The target is a bacterial ArsR-type helix-turn-helix domain, from a family best known for regulating transcription. The site is a mostly helical surface that mixes nonpolar and charged side chains, with a loop near the N-terminus at one edge.

Target sequence: MTMVAGPPWDGLDKIIHVRARLGIVASLAARGAMSFGDLKETLEMSDGNLSVHVRTLEEAGYLEVTKEFVRRRPRTTMRLTTRGEQAFRDYVDCLESIVSPNNKR

Starting binder, a 93-residue minibinder: SHNLTPKEKKEAAEREEHKREARKTLRLLKRALRRSLRHIRRLRRRARRLRRRRSPEFGRVAAQYLDSVEKYKFVKETYRLLRAAMKTPIKQP

A model of the two together, with the target as the first chain:
Amino acid sequence: MTMVAGPPWDGLDKIIHVRARLGIVASLAARGAMSFGDLKETLEMSDGNLSVHVRTLEEAGYLEVTKEFVRRRPRTTMRLTTRGEQAFRDYVDCLESIVSPNNKR
Amino acid sequence: SHNLTPKEKKEAAEREEHKREARKTLRLLKRALRRSLRHIRRLRRRARRLRRRRSPEFGRVAAQYLDSVEKYKFVKETYRLLRAAMKTPIKQP
Repeated sequence: MTMVAGPPWDGLDKIIHVRARLGIVASLAARGAMSFGDLKETLEMSDGNLSVHVRTLEEAGYLEVTKEFVRRRPRTTMRLTTRGEQAFRDYVDCLESIVSPNNKR
Repeated sequence: SHNLTPKEKKEAAEREEHKREARKTLRLLKRALRRSLRHIRRLRRRARRLRRRRSPEFGRVAAQYLDSVEKYKFVKETYRLLRAAMKTPIKQP
């Protein structure tokens, strides 16, 4: 759930600035491609909750979902798109700016 | 010990690149958190002084302190999530 009660967080991406989605994006940014199962375990999310947020990120163009076969078993794999990687970098830069004592200079 | 396929080599290189970028991001966030915490401590001390003196500026500085604490918490949460994501999943099922 988004915690924004107005515009005090200028420039923060509303899609990423949700705890669940931030976790997903940060995980993919750090590890690259991850299976649905690995991501679910890493974030300790239910299947349904993870699916909803993955769909939101996919619709925003931030991640792509592919079906692959690993040892002849289907596996759903997710990775950030180039747009998603850039959006996460921008989000981090915005966070740094927001907490910096020098951002008003 | 075994030769990787071209696909496996590309995937391994991508994972290593992502880890490298994540480490850089963690260093940046950690530095930002340290600076932010020092600023928060200064605001807290100033707010306490203004409260003791019953200054009309107390409310404004107290609000600045609380706002800075909320921003710090969110940046720290981002740092924690990214750091946790860097852990090896070997201990997971």

The binder meets the site with two helices. All structures and binding changes here are computational predictions, and none is confirmed by measurement. Every substitution is in the binder, and each mutant is made from and compared with the template, the best design so far.

Problem: Would Leu82→Glu tighten or loosen the predicted grip on the target?

Solution: Loosen it greatly. Leu82, in the second helix, rests against target Ala26, whereas glutamate lies against target Phe88. Both neighbours are nonpolar, so the likely cost is burying a charge with nothing to pair it. Leucine stays.

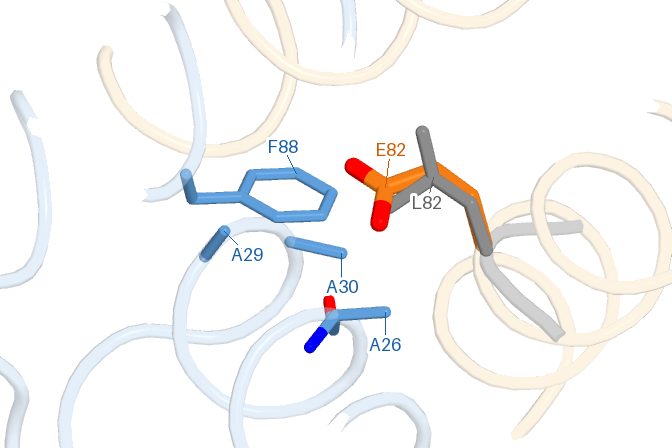
Leu82→Glu near target Ala26, Ala30 and Phe88, with the old side chain gray, the new one orange and target residues blue. In every panel, a dashed line is a polar contact in that particular model; the text goes by what most predictions agree on, which may be fewer bonds.

Problem: Is the Lys71→Arg mutant predicted to bind better than the template, worse, or the same?

Solution: Better. Lys71, in the second helix, lies against target Trp9 and Ile98. Arginine keeps both, reaches target Pro8 and donates a hydrogen bond to the backbone of Ile98. Its broad guanidinium group probably bridges these parts of the target more effectively than lysine's amine. This mutant becomes the template.

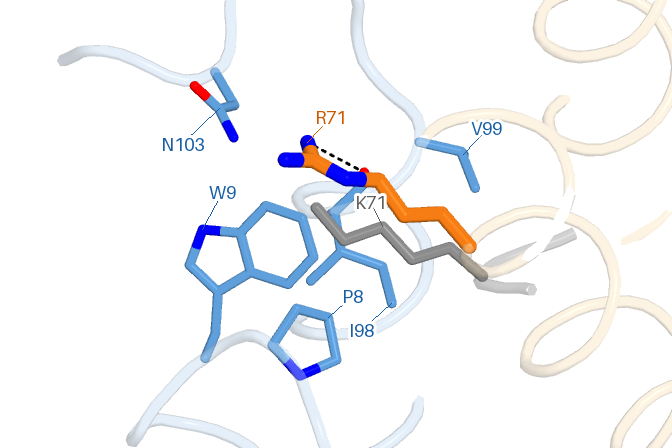
Lys71→Arg with target Pro8, Trp9 and Ile98.

Problem: Is predicted binding enhanced by Arg15→Leu?

Solution: No, diminished. Arg15, in the first helix, only grazes target Ala30 and Arg31, while leucine settles against Arg31. That closer contact does not explain the loss, though a greasy side chain may be ill suited to this polar rim. Arginine stays.

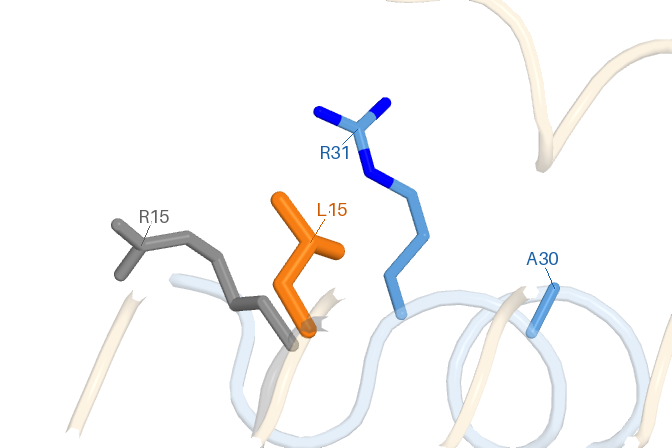
Arg15→Leu with target Ala30 and Arg31.

Problem: Rate Met86→Phe as positive, negative or null for predicted affinity.

Solution: Positive, most likely. Met86, late in the second helix, touches target Ala30, and phenylalanine extends the contact to target Ala26 and Phe88. A rigid ring plausibly fills the space over the small alanines while meeting an aromatic partner. Other contacts rearrange: binder Leu29 gains target Leu95, for example, while binder Thr78 loses target Leu22 and Phe88. Phe86 joins the template.

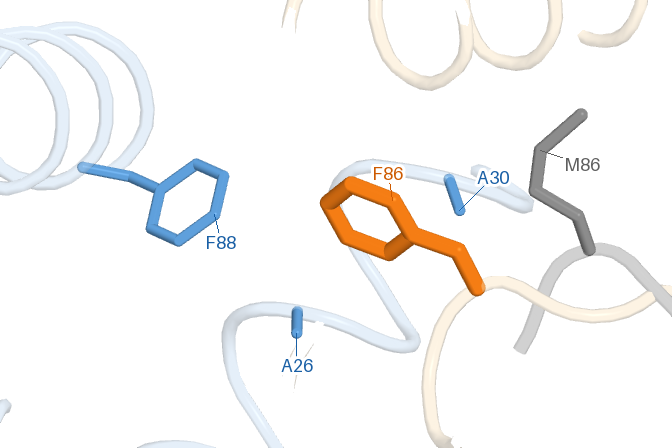
Met86→Phe with target Ala26, Ala30 and Phe88.

Problem: Do Ala22→Lys, Leu29→Ala, Phe74→Asn and Val75→Ile together weaken or strengthen modelled binding?

Solution: They weaken it severely, and the mutant cannot be placed reliably on the target. In the template, Ala22 meets target Ala30; Leu29 meets target Val92, Leu95 and Glu96; Phe74 meets target Trp9, Leu12, His17 and Ile98; and Val75 meets target Leu95, Ile98 and Val99. Lost nonpolar surface at 29 and 74, or crowding at 22 and 75, could be responsible, but this mutant cannot separate them. None is kept.

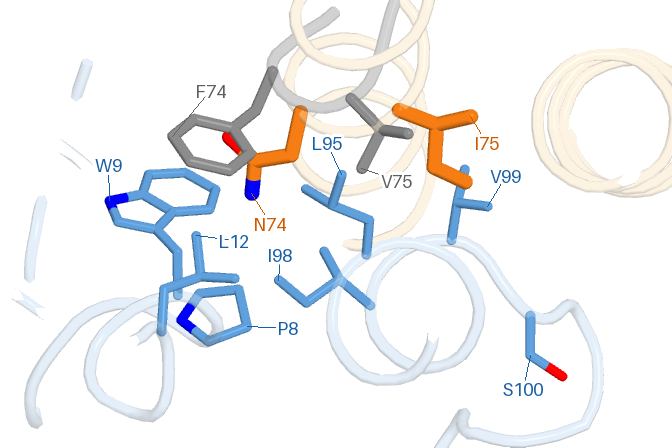
Phe74→Asn and Val75→Ile, laid onto the template's pose, with target Trp9, Leu12, Leu95, Ile98 and Val99.

Problem: Choose one label for the computed effect of Pro93→Thr: beneficial, detrimental or neutral.

Solution: Neutral. Neither residue makes a lasting contact with the target from this loop position at the binder's C-terminus, so there seems little to gain or lose. Proline stays.

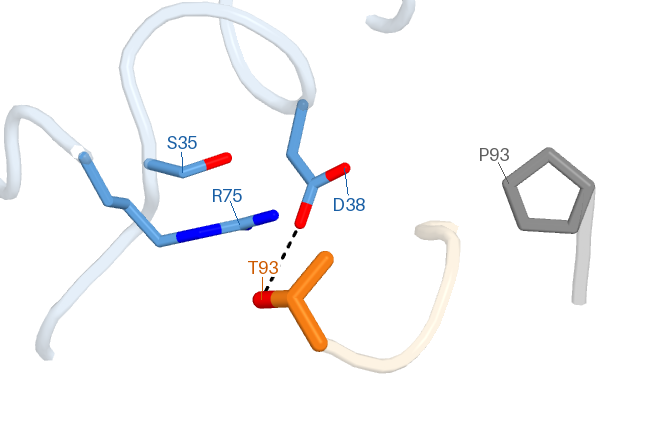
Pro93→Thr, with the template laid onto the mutant's pose, near target Ser35, Asp38 and Arg75.

Problem: Would Leu29→Ser be expected to tighten or loosen the grip?

Solution: Loosen it greatly. Leu29 reaches from the first helix to target Val92, Leu95 and Glu96, but with serine no dependable arrangement of the complex emerges. A short, polar side chain presumably leaves this nonpolar patch uncovered. The earlier mutant carrying Ala29 fits that reading. Leucine stays.

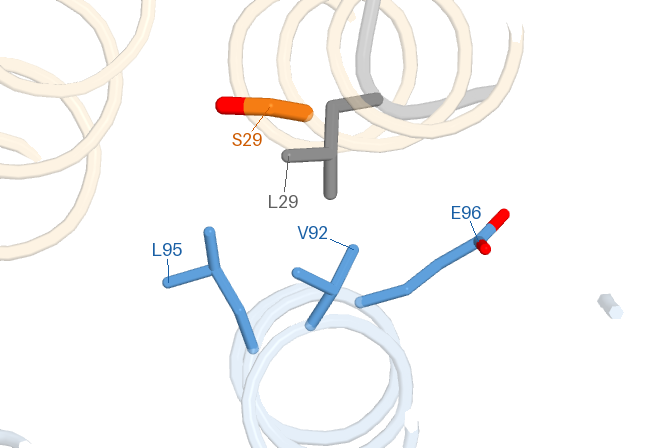
Leu29→Ser with target Val92, Leu95 and Glu96.

Problem: Is Ala85→Asp better than the template for predicted binding, worse, or the same?

Solution: About the same. Ala85, in the second helix, makes a backbone hydrogen bond with target Arg31. Aspartate preserves it and adds contact with target Ala26. A backbone bond needs no particular side chain, which may explain the tolerance. Alanine stays.

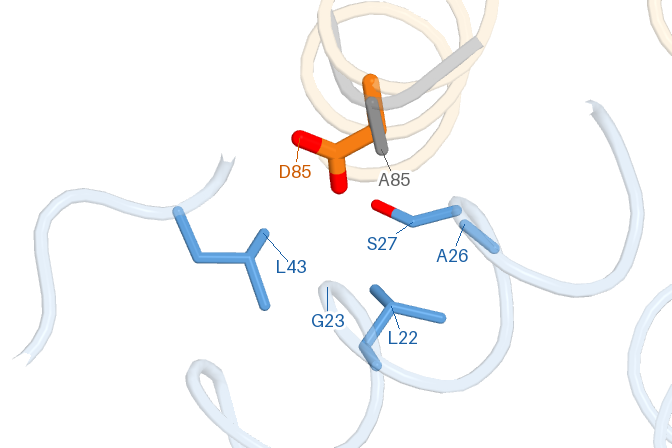
Ala85→Asp with target Gly23, Ala26 and Ser27.

Problem: Does Val75→Tyr enhance modelled binding?

Solution: No, it greatly diminishes it. Val75, in the second helix, nestles among target Leu95, Ile98 and Val99, whereas the tyrosine mutant finds no well-defined position on the target. The ring is probably too large for the space that valine fills. Valine stays.

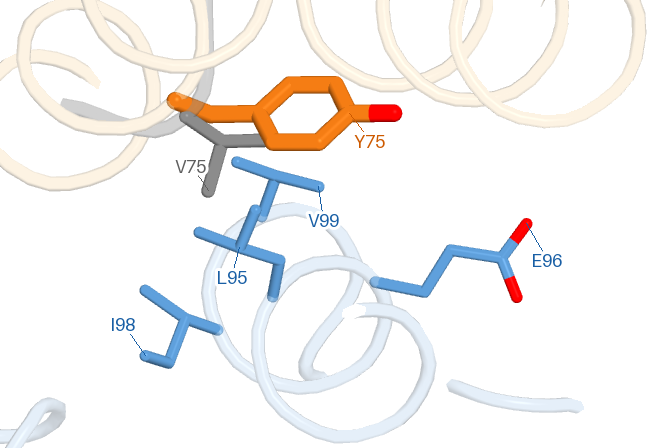
Val75→Tyr with target Leu95, Ile98 and Val99.

Problem: Rate Glu77→Gln as positive, negative or null for computed affinity.

Solution: Null, most likely. Glu77, in the second helix, only brushes target Arg19, and glutamine has no persistent partner. Opposite charges can attract, but this pair appears too loosely associated to matter. Glutamate stays.

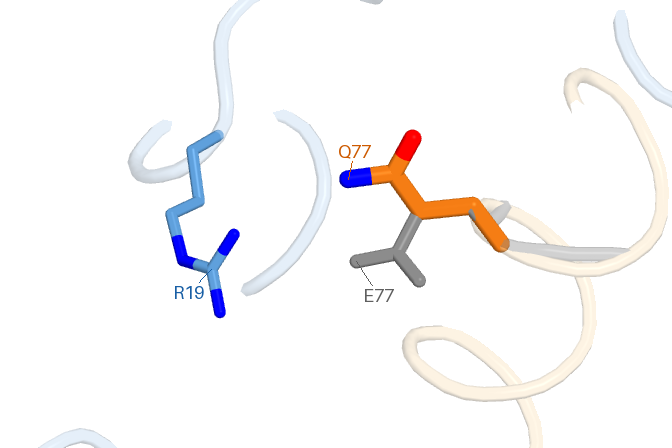
Glu77→Gln with target Arg19.

Problem: Does Lys87→Arg weaken or strengthen predicted binding?

Solution: Neither; it holds steady. Both side chains skim target Arg31 from late in the second helix. The charge is conserved, and arginine finds no new partner here as it does at binder position 71. Lysine stays.

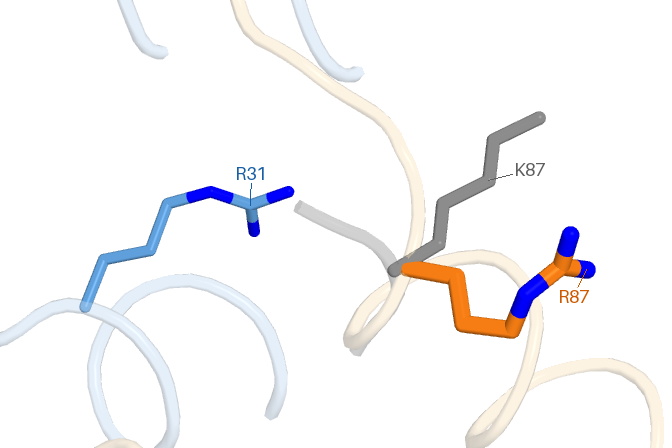
Lys87→Arg with target Arg31.

Problem: Is Val75→Met predicted to be beneficial, detrimental or neutral?

Solution: Strongly detrimental. Methionine keeps valine's contacts with target Leu95 and Val99 but loses Ile98. Binder Ile90 picks up target Arg31, Met34 and Asp38 without rescuing the result. Together with the tyrosine mutant, this suggests that position 75 needs a compact shape as well as nonpolar character. Valine stays.

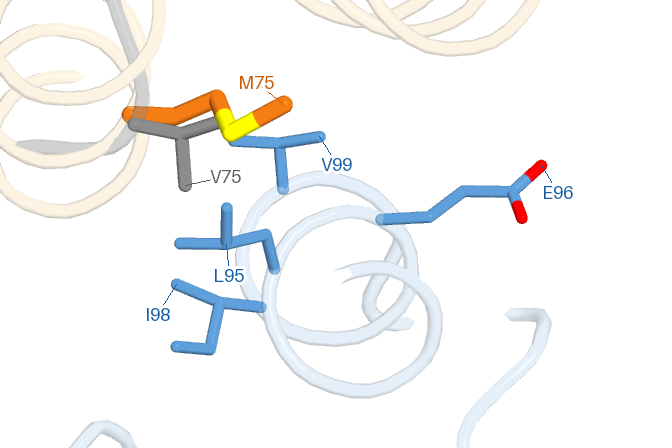
Val75→Met with target Leu95, Ile98 and Val99.

Problem: Would Phe74→Tyr tighten or loosen the modelled grip?

Solution: Neither, likely. Phe74, in the second helix, contacts target Trp9, Leu12, His17 and Ile98. Tyrosine keeps Trp9 and Leu12, loses Ile98, meets target Pro7 and Asp10, and hydrogen-bonds to Asp10 and His17. The new bonds may only repay the lost contact and the cost of taking a hydroxyl out of water. Phenylalanine stays.

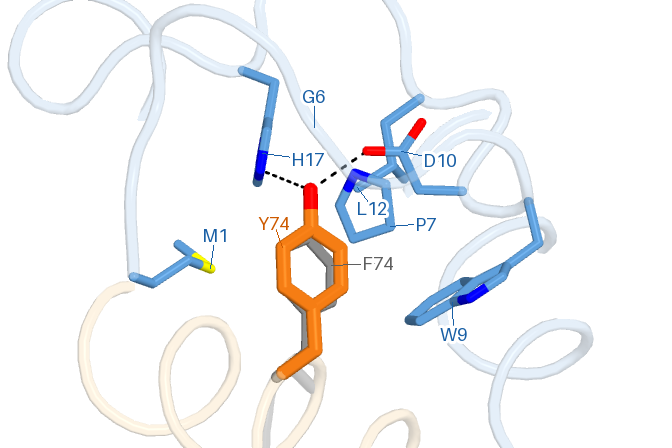
Phe74→Tyr with target Pro7, Trp9, Asp10, Leu12 and His17.

Problem: Is a mutant with Ser36→Asp, Val75→Leu, Pro89→Ser and Pro93→Tyr expected to bind better, worse or the same?

Solution: Much worse. Asp36, in the first helix, loses serine's contact with target Val99. Leu75 keeps Val99 but trades target Leu95 and Ile98 for Trp9. Ser89 gives up proline's faint contacts with target Arg31 and Thr42, while Tyr93 reaches Arg31. The binder shifts, and its His18 loses target Ala30, Arg31 and Gly32. Earlier results make position 75 a suspect, but leucine is not tested alone. None is kept.

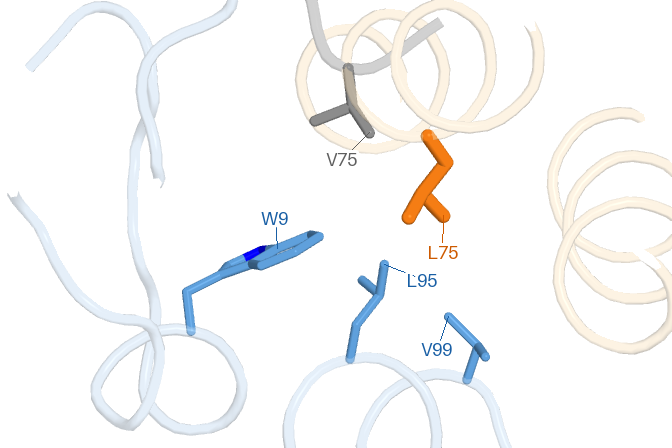
Val75→Leu, with the template laid onto the mutant's pose, near target Trp9, Leu95 and Val99.

Problem: Is computed binding enhanced by combining Ala32→Gly, Ser36→Glu, Glu70→Gly and Lys91→Arg?

Solution: No, diminished. Gly32 loses alanine's light touch on target Glu96 but still grazes target Val99, which Glu36 contacts just as serine does. Gly70 weakens the contact with target Trp9, and position 91 stays disengaged. Binder Arg35 also loses its salt bridge to target Glu96, and binder Leu29 and His39 lose target Val92 and Pro101, respectively. Glycine may destabilize each helix, although no single substitution can be blamed. None is kept.

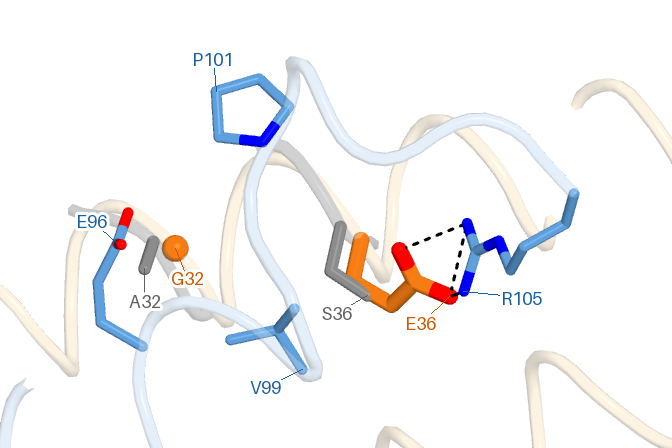
Ser36→Glu and Ala32→Gly with target Glu96, Val99 and Pro101.

Problem: Rate the combination of Thr78→Ile, Leu81→Phe, Ala85→Val and Pro89→Gln as positive, negative or null for predicted affinity.

Solution: Positive, most likely. All four lie along the second helix. Ile78 keeps threonine's contact with target Leu95 and exchanges target Tyr91 for His17. Phe81 retains target Arg19 and Leu22 and adds Gly23. Val85 trades the backbone hydrogen bond to target Arg31 for contact with target Ala26 and Ser27. Where Pro89 only brushes target Arg31 and Thr42, glutamine lies against target Ser27, Ala30, Arg31 and Met34, and binder Gln92 now meets Arg31 too.

Larger nonpolar side chains plausibly fill this face better, and removing proline may help the helix, but the credit belongs to the set. All four enter the template.

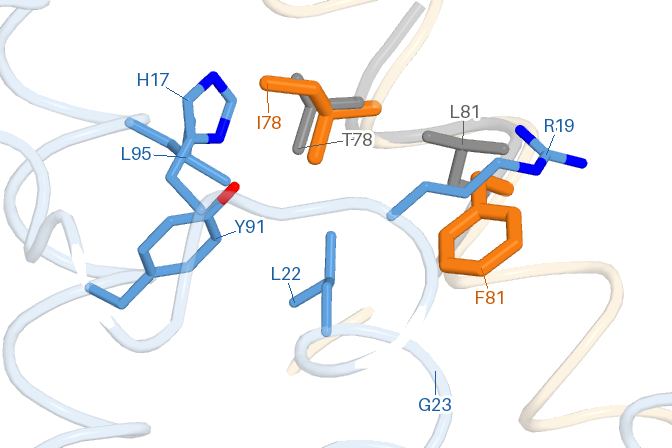
Thr78→Ile and Leu81→Phe with target His17, Arg19, Leu22, Gly23, Tyr91 and Leu95.

Problem: Does Ser36→Met weaken or strengthen modelled binding?

Solution: Neither; it stays about level. Both residues touch target Val99 from the first helix. Methionine finds no further partner, so its extra length apparently adds little. Serine stays.

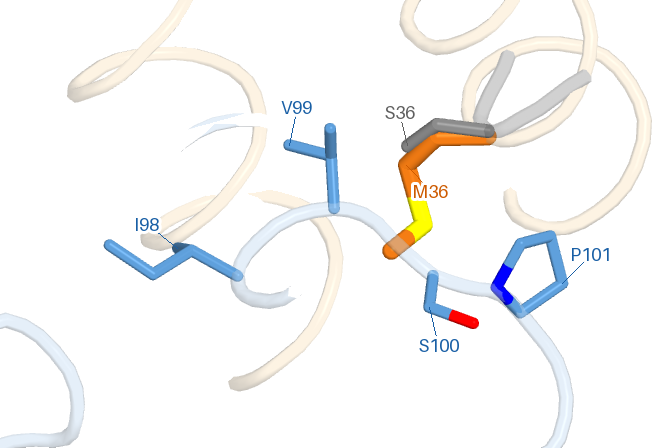
Ser36→Met with target Val99 and Pro101.

The best design carries Lys71→Arg, Thr78→Ile, Leu81→Phe, Ala85→Val, Met86→Phe and Pro89→Gln. It is predicted to bind far better than the starting binder, and its interface is modelled with confidence.

Final sequence: SHNLTPKEKKEAAEREEHKREARKTLRLLKRALRRSLRHIRRLRRRARRLRRRRSPEFGRVAAQYLDSVERYKFVKEIYRFLRAVFKTQIKQP

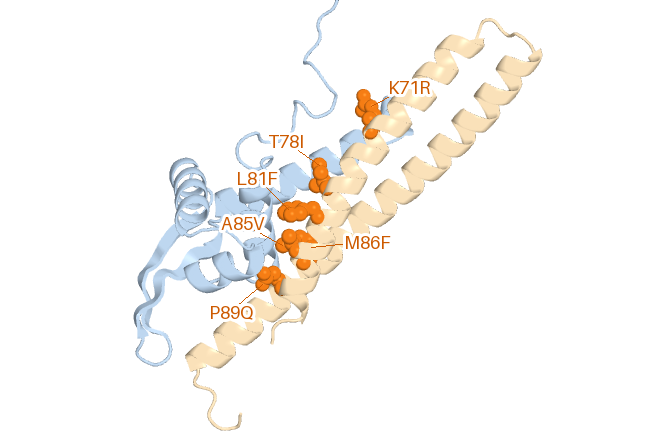
The whole final complex, with the target pale blue, the binder pale orange and side chains that differ from the start as orange spheres.

For this target, the predictions favor closely fitted nonpolar side chains at the centre of the interface. The binder does best with leucine at 29 against target Val92 and Leu95, compact valine at 75 among target Leu95, Ile98 and Val99, and leucine at 82 with phenylalanine at 86 around target Phe88. Binder Ile78, Phe81, Val85 and Gln89 are favored as a group, covering target His17 to Met34 and reaching Leu95.

Toward the edges, the predictions favor arginine at binder position 71, bonded to the backbone of target Ile98. Either phenylalanine or tyrosine serves at 74 beside target Trp9, and binder Arg35 keeps its salt bridge to target Glu96. The single substitutions tried at binder positions 36, 77, 85, 87 and 93 make little predicted difference. The changes to avoid are a negative charge at 82, a small polar residue at 29, a longer or bulkier one at 75, leucine at 15 and, less certainly, glycine within the helices.